Engineer: The binder, a nanobody, covers a helix and neighboring strands of the large ribosomal subunit protein uL30m from Mytilinidiaceae.

Target: MAYFRITLMRSAIGLPAQRKGVLAALGLRKRMATVYHPVTPDVAGQIMAVKELLDVAEVETALTKAEMKDQRRPERGYVVERRAGAGLE

Starting binder: QVQLAETGGGLVQPGGARTLSCAASESISSFLAIGWYRQAPGKPRELVAEIILPDRIRYGDSLKGRFTISRDNAANTVNLQMNNLAPEDTALYYCNANYFEGGRLVEYWGQGTQVTVSS

Predicted starting complex, target first:
């Protein structure tokens, strides 16, 4: 399955609420953040609505949010709060 | 590399109609998006209409209702039907496409075709 790899290249400060809503739906909260979404018409439409702010690539493998963060996570000795739902797998 | 060629521009009387056509060097079904922008003298370039994979359509806010975008798969063109033209529609109309090349989304522009609505 192919994915869009989407990076927010410019700040959304000062943009109308509708366009900020599109960025939020994509999961893009700050400059240089990167997210992955499956190639679908709905995601394509969101990309086009804010395309001037984005860098977009098509890739075969997505990194999850957890995978990007796990590169820096200490060992599992701190499982209490991290295990709520997100750590189940 | 994508090449885009616009045709159909020219001089039009107010209230008139005109169809612009954009021929693409790649199958238009493989584009993320293809459509039309315009730029009047002294104004920023603005969206007129575009088709987004596979058949999602987006129109510019001020242009809805008078302009219709469609594609002709047999001719491999994207067409803009413009009706009830007014002098404020005078602009250079550009075909625009977004296409993945080398895995990256790349934006392509045609050279533009001038539409002039004279009073």
């Amino acid at each position: 399955m192919a994915y869009f790899r989407i990076t927010l290249m410019r700040s959304a400060i000062g943009l109308p609420a509708q366009r900020k809503g599109v960025l939020a739906a994509l999961g893009l909260r700050k400059r240089m953040a990167t997210v992955y979404h499956p190639v679908t018409p709905d995601v394509a439409g969101q990309i086009m609505a804010v395309k001037e702010l984005l860098d977009v690539a098509e890739v075969e493998t997505a990194l999850t949010k957890a995978e990007m963060k796990d590169q820096r996570r200490p060992e599992r000795g701190y499982v209490v709060e991290r295990r709520a739902g997100a750590g189940l797998e | 590399q994508v090449q885009l060629a616009e045709t159909g521009g020219g001089l039009v009387q107010p209230g008139g109609a005109r169809t612009l056509s954009c021929a693409a060097s790649e199958s238009i079904s493989s584009f993320l998006a293809i459509g039309w922008y315009r730029q009047a003298p002294g104004k920023p370039r603005e969206l007129v209409a575009e088709i987004i994979l596979p058949d999602r359509i987006r129109y510019g806010d001020s242009l809805k209702g008078r302009f219709t975008i469609s594609r002709d798969n047999a001719a491999n063109t994207v067409n803009l039907q413009m009706n009830n033209l007014a002098p404020e529609d005078t602009a250079l109309y550009y075909c625009n496409a977004n296409y993945f090349e080398g895995g990256r989304l790349v934006e392509y522009w045609g050279q533009g075709t001038q539409v002039t609505v004279s009073s």

Numbering is sequential along each chain, with no antibody scheme. What meets that surface?

Analyst: All structures and binding effects here are computed predictions, not measurements. The binder's CDR1 and CDR2 cover the target helix around A44 and M48. CDR3 follows the target strand from D55 to E58 and also reaches target F4 and K51.

Engineer: The first round changes the binder's CDR3 with N98D, F100V and L105W. What happens?

Analyst: The set is predicted to be very harmful. N98 rests on target M48, F100 on target F4 and the strand, and L105 on target V56. The variant has no reliable placement, so its contacts cannot identify a cause.

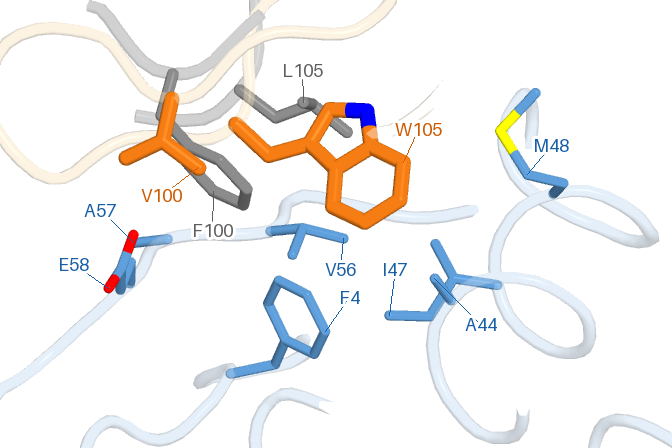
L105W and F100V near target F4, M48 and V56, with old side chains gray, new ones orange and target residues blue. The close-ups each come from a single predicted structure, whose polar contacts are dashed; the discussion ignores those that don't recur across predictions.

Engineer: What about L32F in CDR1, with F100Y and R104N in CDR3?

Analyst: These are predicted to be strongly deleterious. F32 adds contact with target I47 and M48, but Y100 leaves target F4 and V56, and neutral N104 gives up the salt bridge to target D55. Those losses may outweigh the gain.

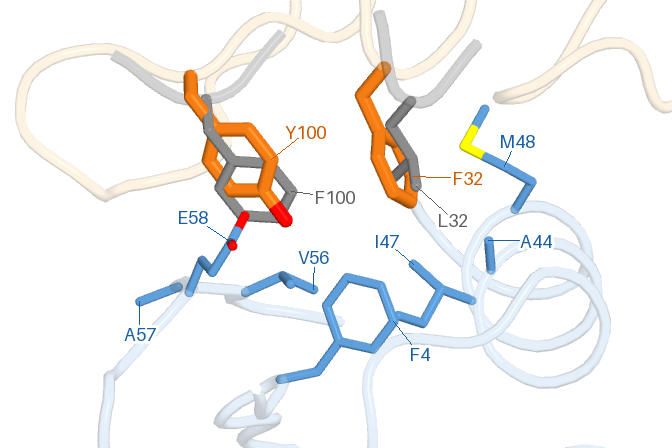
L32F and F100Y near target F4, I47 and M48.

Engineer: And L53F in CDR2, with L105F and E107K?

Analyst: That is predicted to be very harmful. No dependable pose emerges. E107 pairs with target K51 in the parent sequence, so lysine could turn attraction into repulsion.

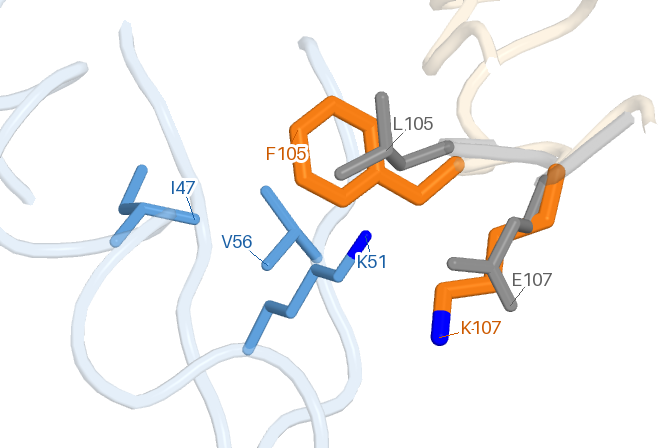
L105F and E107K near target K51 and V56, laid onto the earlier pose.

Engineer: How do R56Y and R58I in CDR2 fare with N96Y in CDR3?

Analyst: Together they are predicted to be highly deleterious. They replace a salt bridge partner for target D42 and hydrogen bond partners for target K51 and the M48 backbone. The new binding position is uncertain.

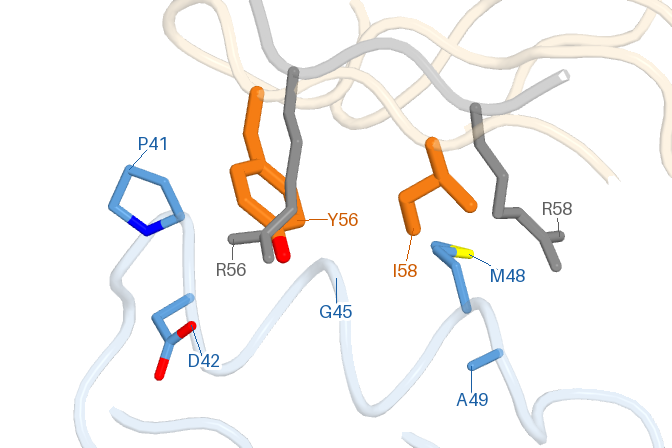
R56Y and R58I near target D42 and M48.

Engineer: Next come L53M, G103N and R104K.

Analyst: This combination is predicted to be helpful, and it becomes the parent sequence. N103 keeps the backbone hydrogen bond to target E58. K104 keeps the salt bridge to target D55, though near the target's positive R5, and M53 only grazes target P41. Such similar contacts leave the gain unexplained.

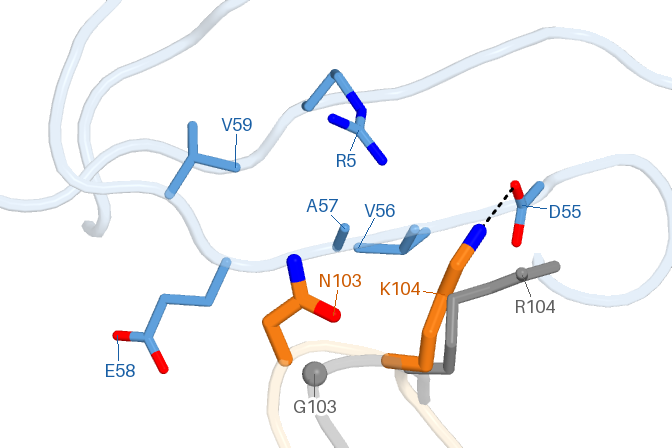
R104K and G103N near target R5, D55 and E58, with the old binder laid onto the new pose.

Engineer: What follows from L32V, N103V and K104E?

Analyst: The effect is predicted to be very harmful. V103 preserves the backbone bond, but the shorter V32 loses target F4, and F100 loses target V56. E104 puts a negative charge beside target D55, probably repelling it.

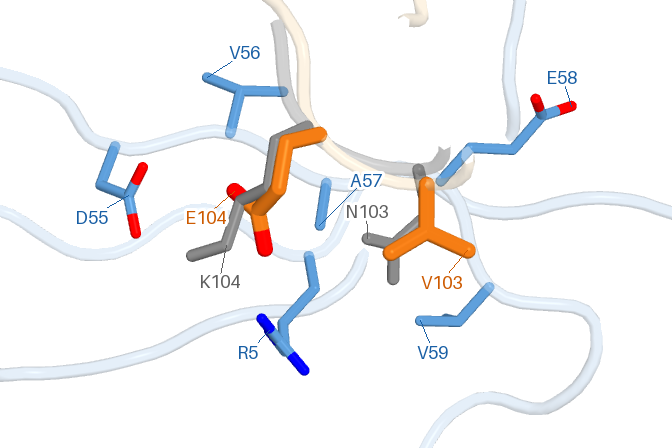
K104E and N103V near target D55 and E58.

Engineer: And R56F, R58K and F100P?

Analyst: They are predicted to be severely deleterious. The pose is unresolved. Phenylalanine cannot form R56's salt bridge to target D42, and proline both removes F100's aromatic ring and may constrain CDR3.

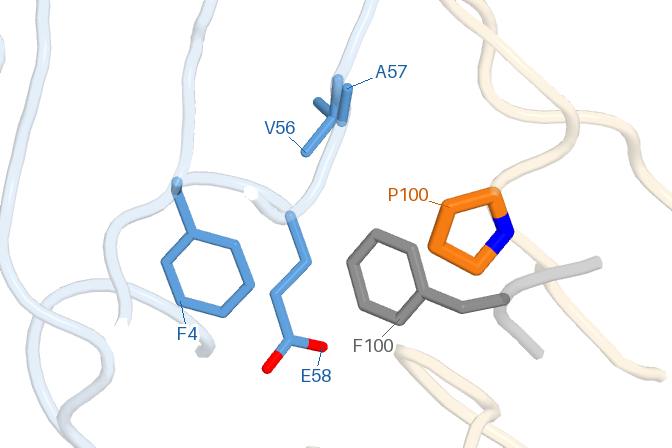
F100P near target F4 and V56.

Engineer: What about R56P, N98R and F100E?

Analyst: This round is predicted to be very harmful. With no trustworthy pose, causes are conjecture: the partner for target D42 disappears, and charges arrive beside the target's nonpolar M48 and F4.

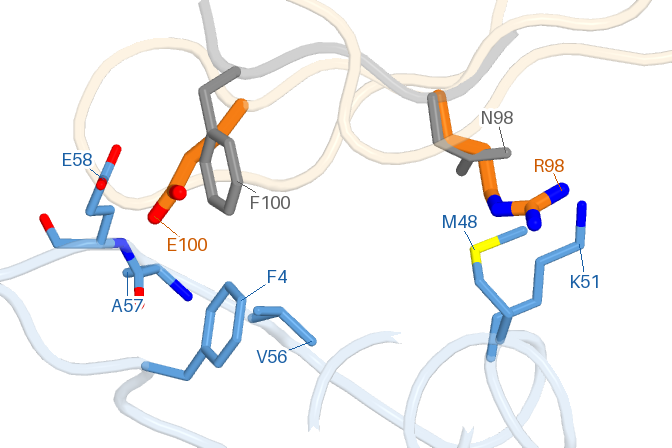
F100E and N98R near target F4, M48 and K51, laid onto the earlier pose.

Engineer: Suppose CDR3 takes N98Q, F100Y and K104N.

Analyst: The result is predicted to be strongly deleterious. Docking is again uncertain. Glutamine lengthens the side chain facing target M48, tyrosine adds a hydroxyl near target F4, and asparagine removes the charge facing target D55.

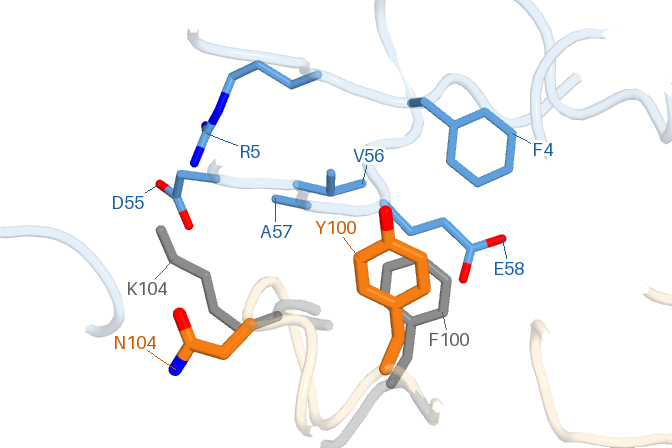
F100Y and K104N near target F4 and D55, laid onto the earlier pose.

Engineer: How about F31L in CDR1, P54E in CDR2 and E107D in CDR3?

Analyst: These are predicted to be beneficial, and they join the parent sequence. The shorter D107 retains the salt bridge to target K51. Neither L31 nor E54 touches the target consistently, but M53 now settles against target T40, P41 and A44. Removing the neighboring proline may let that loop adjust, though no change is tested alone.

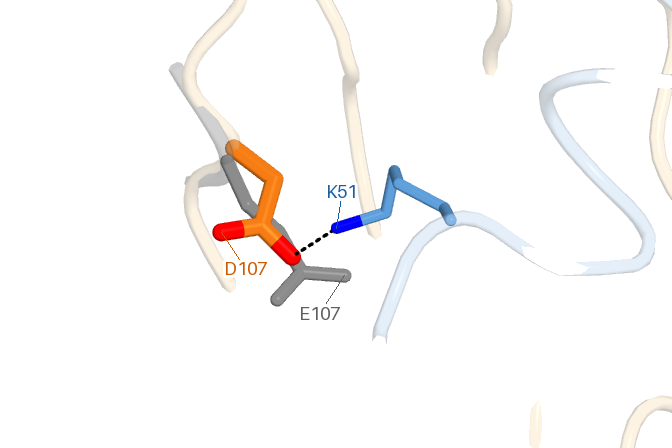
E107D beside target K51.

Engineer: What do R56F, F100Y and N103G do?

Analyst: They are predicted to be very harmful. The binder shifts: F56 trades the salt bridge to target D42 for contact with target F4 and E58, Y100 moves to target G45, and G103 loses the strand. Glycine bonds to that strand in the starting design, so it is unlikely to explain this alone.

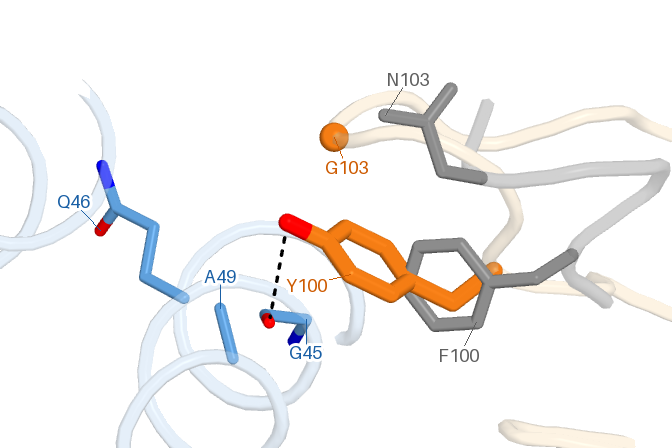
F100Y and N103G with target G45, Q46 and A49, the old binder laid onto the new pose.

Engineer: And E50D in CDR2, with N98T and L105F?

Analyst: This set is predicted to be highly deleterious. F105 keeps its backbone bond to target V56 and adds target I47. However, the shorter D50 scarcely reaches target M48, and T98 lacks the hydrogen bond that N98 now makes to target K51. Lost reach may matter.

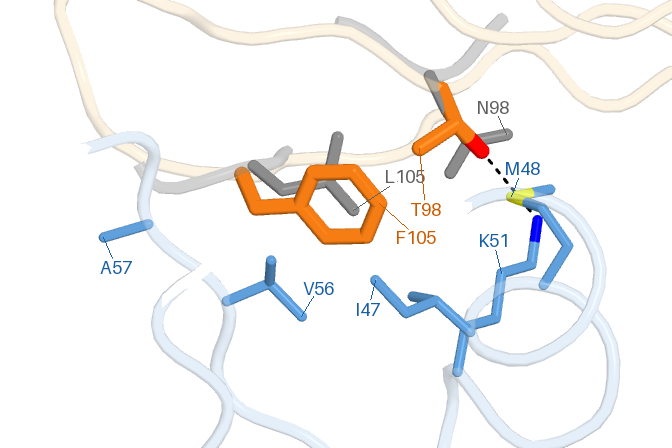
L105F and N98T near target I47, K51 and V56.

Engineer: What of N98T, F100L and N103S?

Analyst: They are predicted to be very harmful. T98 does bond to target K51 here, and L100 keeps phenylalanine's partners. But S103 loses the backbone bond to target E58 and K104 loses target D55, suggesting a looser hold on the strand.

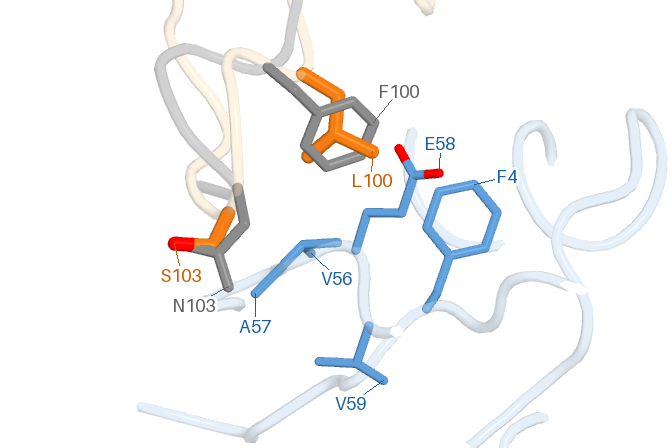
F100L and N103S near target F4 and E58.

Engineer: Next are L32M, I52V in CDR2, and L105A.

Analyst: Their effect is predicted to be strongly deleterious. M32 gains target A44 and M48, while V52 swaps target M48 for G45. A105 still meets target V56, but F100 no longer does. Smaller side chains at 52 and 105 may fill the interface less well.

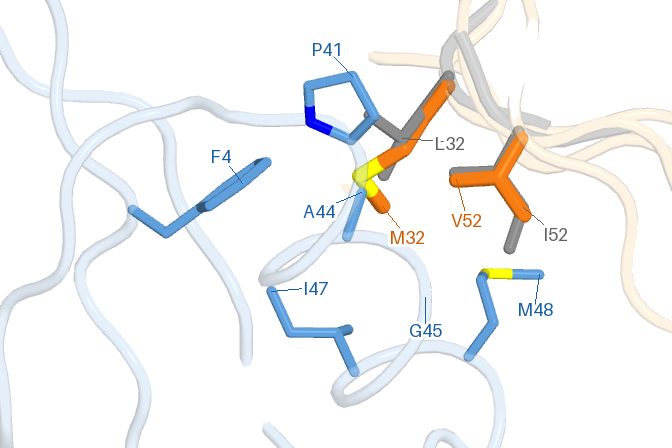
I52V and L32M near target F4, A44 and M48, with the old binder laid onto the new pose.

Engineer: What about M53Y and the binder's D55L, both in CDR2, with N103D?

Analyst: That is predicted to be very harmful. D103 keeps its backbone bond and L55 gains target P41, but the pose moves, and Y53 exchanges target T40 and P41 for F4. The rigid ring may fit less well than flexible methionine.

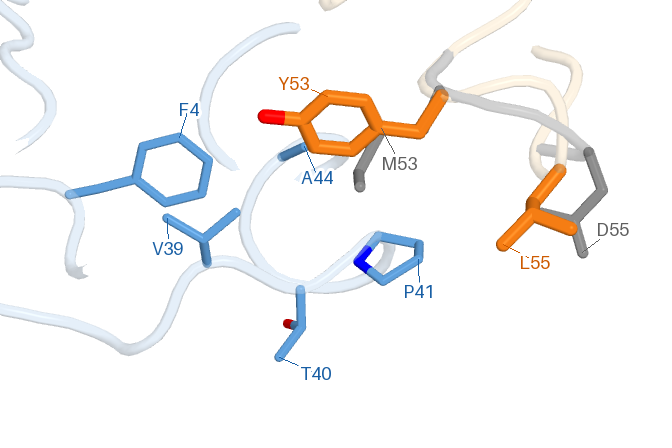
M53Y and D55L near target F4, P41 and A44, with the old binder laid onto the new pose.

Engineer: And R56Y, N103R and K104R?

Analyst: These are predicted to be harmful, though less severely. R104 keeps the salt bridge to target D55, and R103 adds a hydrogen bond to the target E58 backbone. The likely costs are R103's closeness to positive target R5 and Y56's lost pairing with target D42.

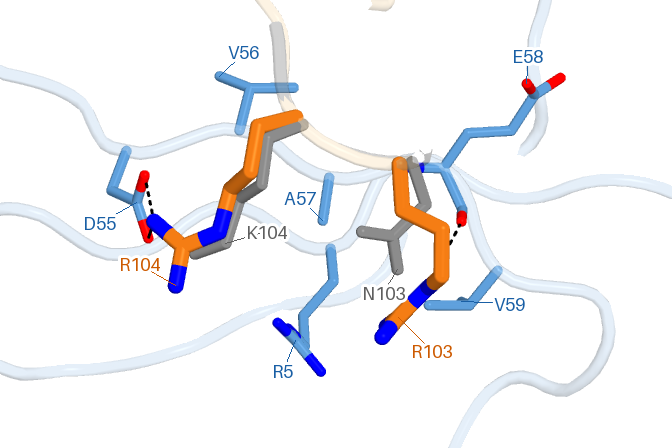
N103R and K104R near target R5, D55 and E58.

Engineer: How does CDR2 take E50F, I52F and R58Y?

Analyst: The trio is predicted to be highly deleterious. F50 keeps target M48 and Y58 gains hydrogen bonds to target P41 and D42. Yet binder positions 33, 52 and 58 all lose target M48, perhaps because the rings crowd the helix.

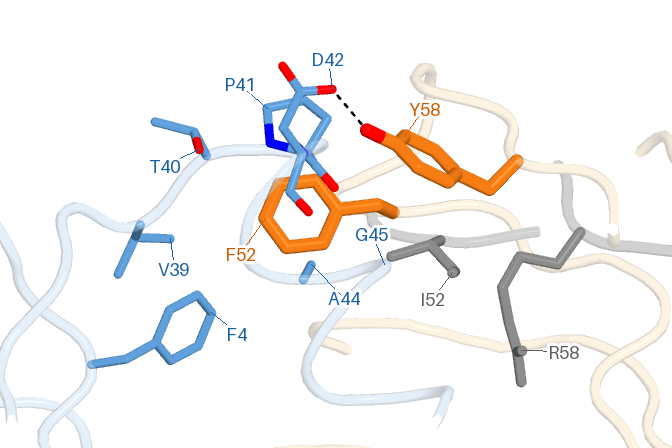
I52F and R58Y near target P41, D42 and A44.

Engineer: What happens with R56L, F100S and L105V?

Analyst: They are predicted to be very harmful. No credible placement appears. The charge facing target D42 is gone, and smaller side chains probably cover less of target F4 and V56.

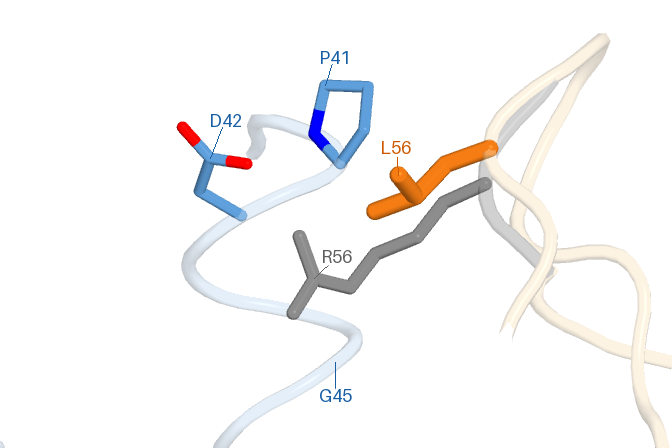
R56L near target P41, D42 and G45.

Engineer: And F100L, K104T and L105I?

Analyst: This round is predicted to be strongly deleterious. L100 loses target A57 and E58, and T104 cannot form the salt bridge. Backbone bonds to target V56 now come from N103 and T104 instead of position 105, and the one to target E58 vanishes, suggesting that CDR3 slips along the strand.

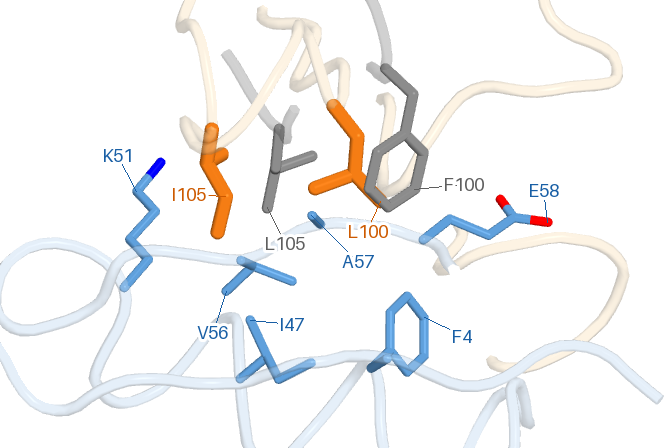
F100L and L105I near target F4, K51 and V56.

Engineer: Which design is best overall?

Analyst: The one carrying F31L, L53M, P54E, G103N, R104K and E107D. Its modeled interface is confident, and it is predicted to be far better than the start.

Final binder: QVQLAETGGGLVQPGGARTLSCAASESISSLLAIGWYRQAPGKPRELVAEIIMEDRIRYGDSLKGRFTISRDNAANTVNLQMNNLAPEDTALYYCNANYFEGNKLVDYWGQGTQVTVSS

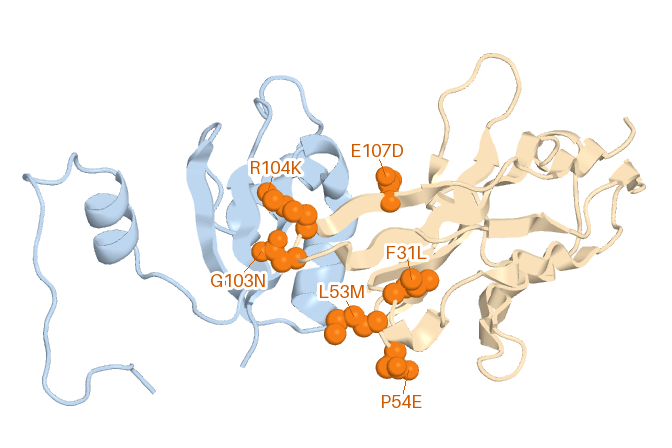
The final complex, target pale blue and binder pale orange, with changed side chains as orange spheres.

Engineer: So what does this target want?

Analyst: The changes come in groups, so individual preferences are inferences. The predictions favor nonpolar cover from the binder: L32 and F100 on target F4, A33 and I52 on target M48, flexible M53 near target P41, and L105 on target V56. They favor backbone bonds from binder positions 103 and 105 to the target strand, and complementary charges: R56 for target D42, lysine or arginine at 104 for target D55, and an acid at 107 for target K51, supported by N98's hydrogen bond.

They disfavor removing or reversing those charges, replacing F100 or L105, and adding aromatic bulk to CDR2. Extra contacts appear to be a poor trade when they disturb the hold on the helix or the strand.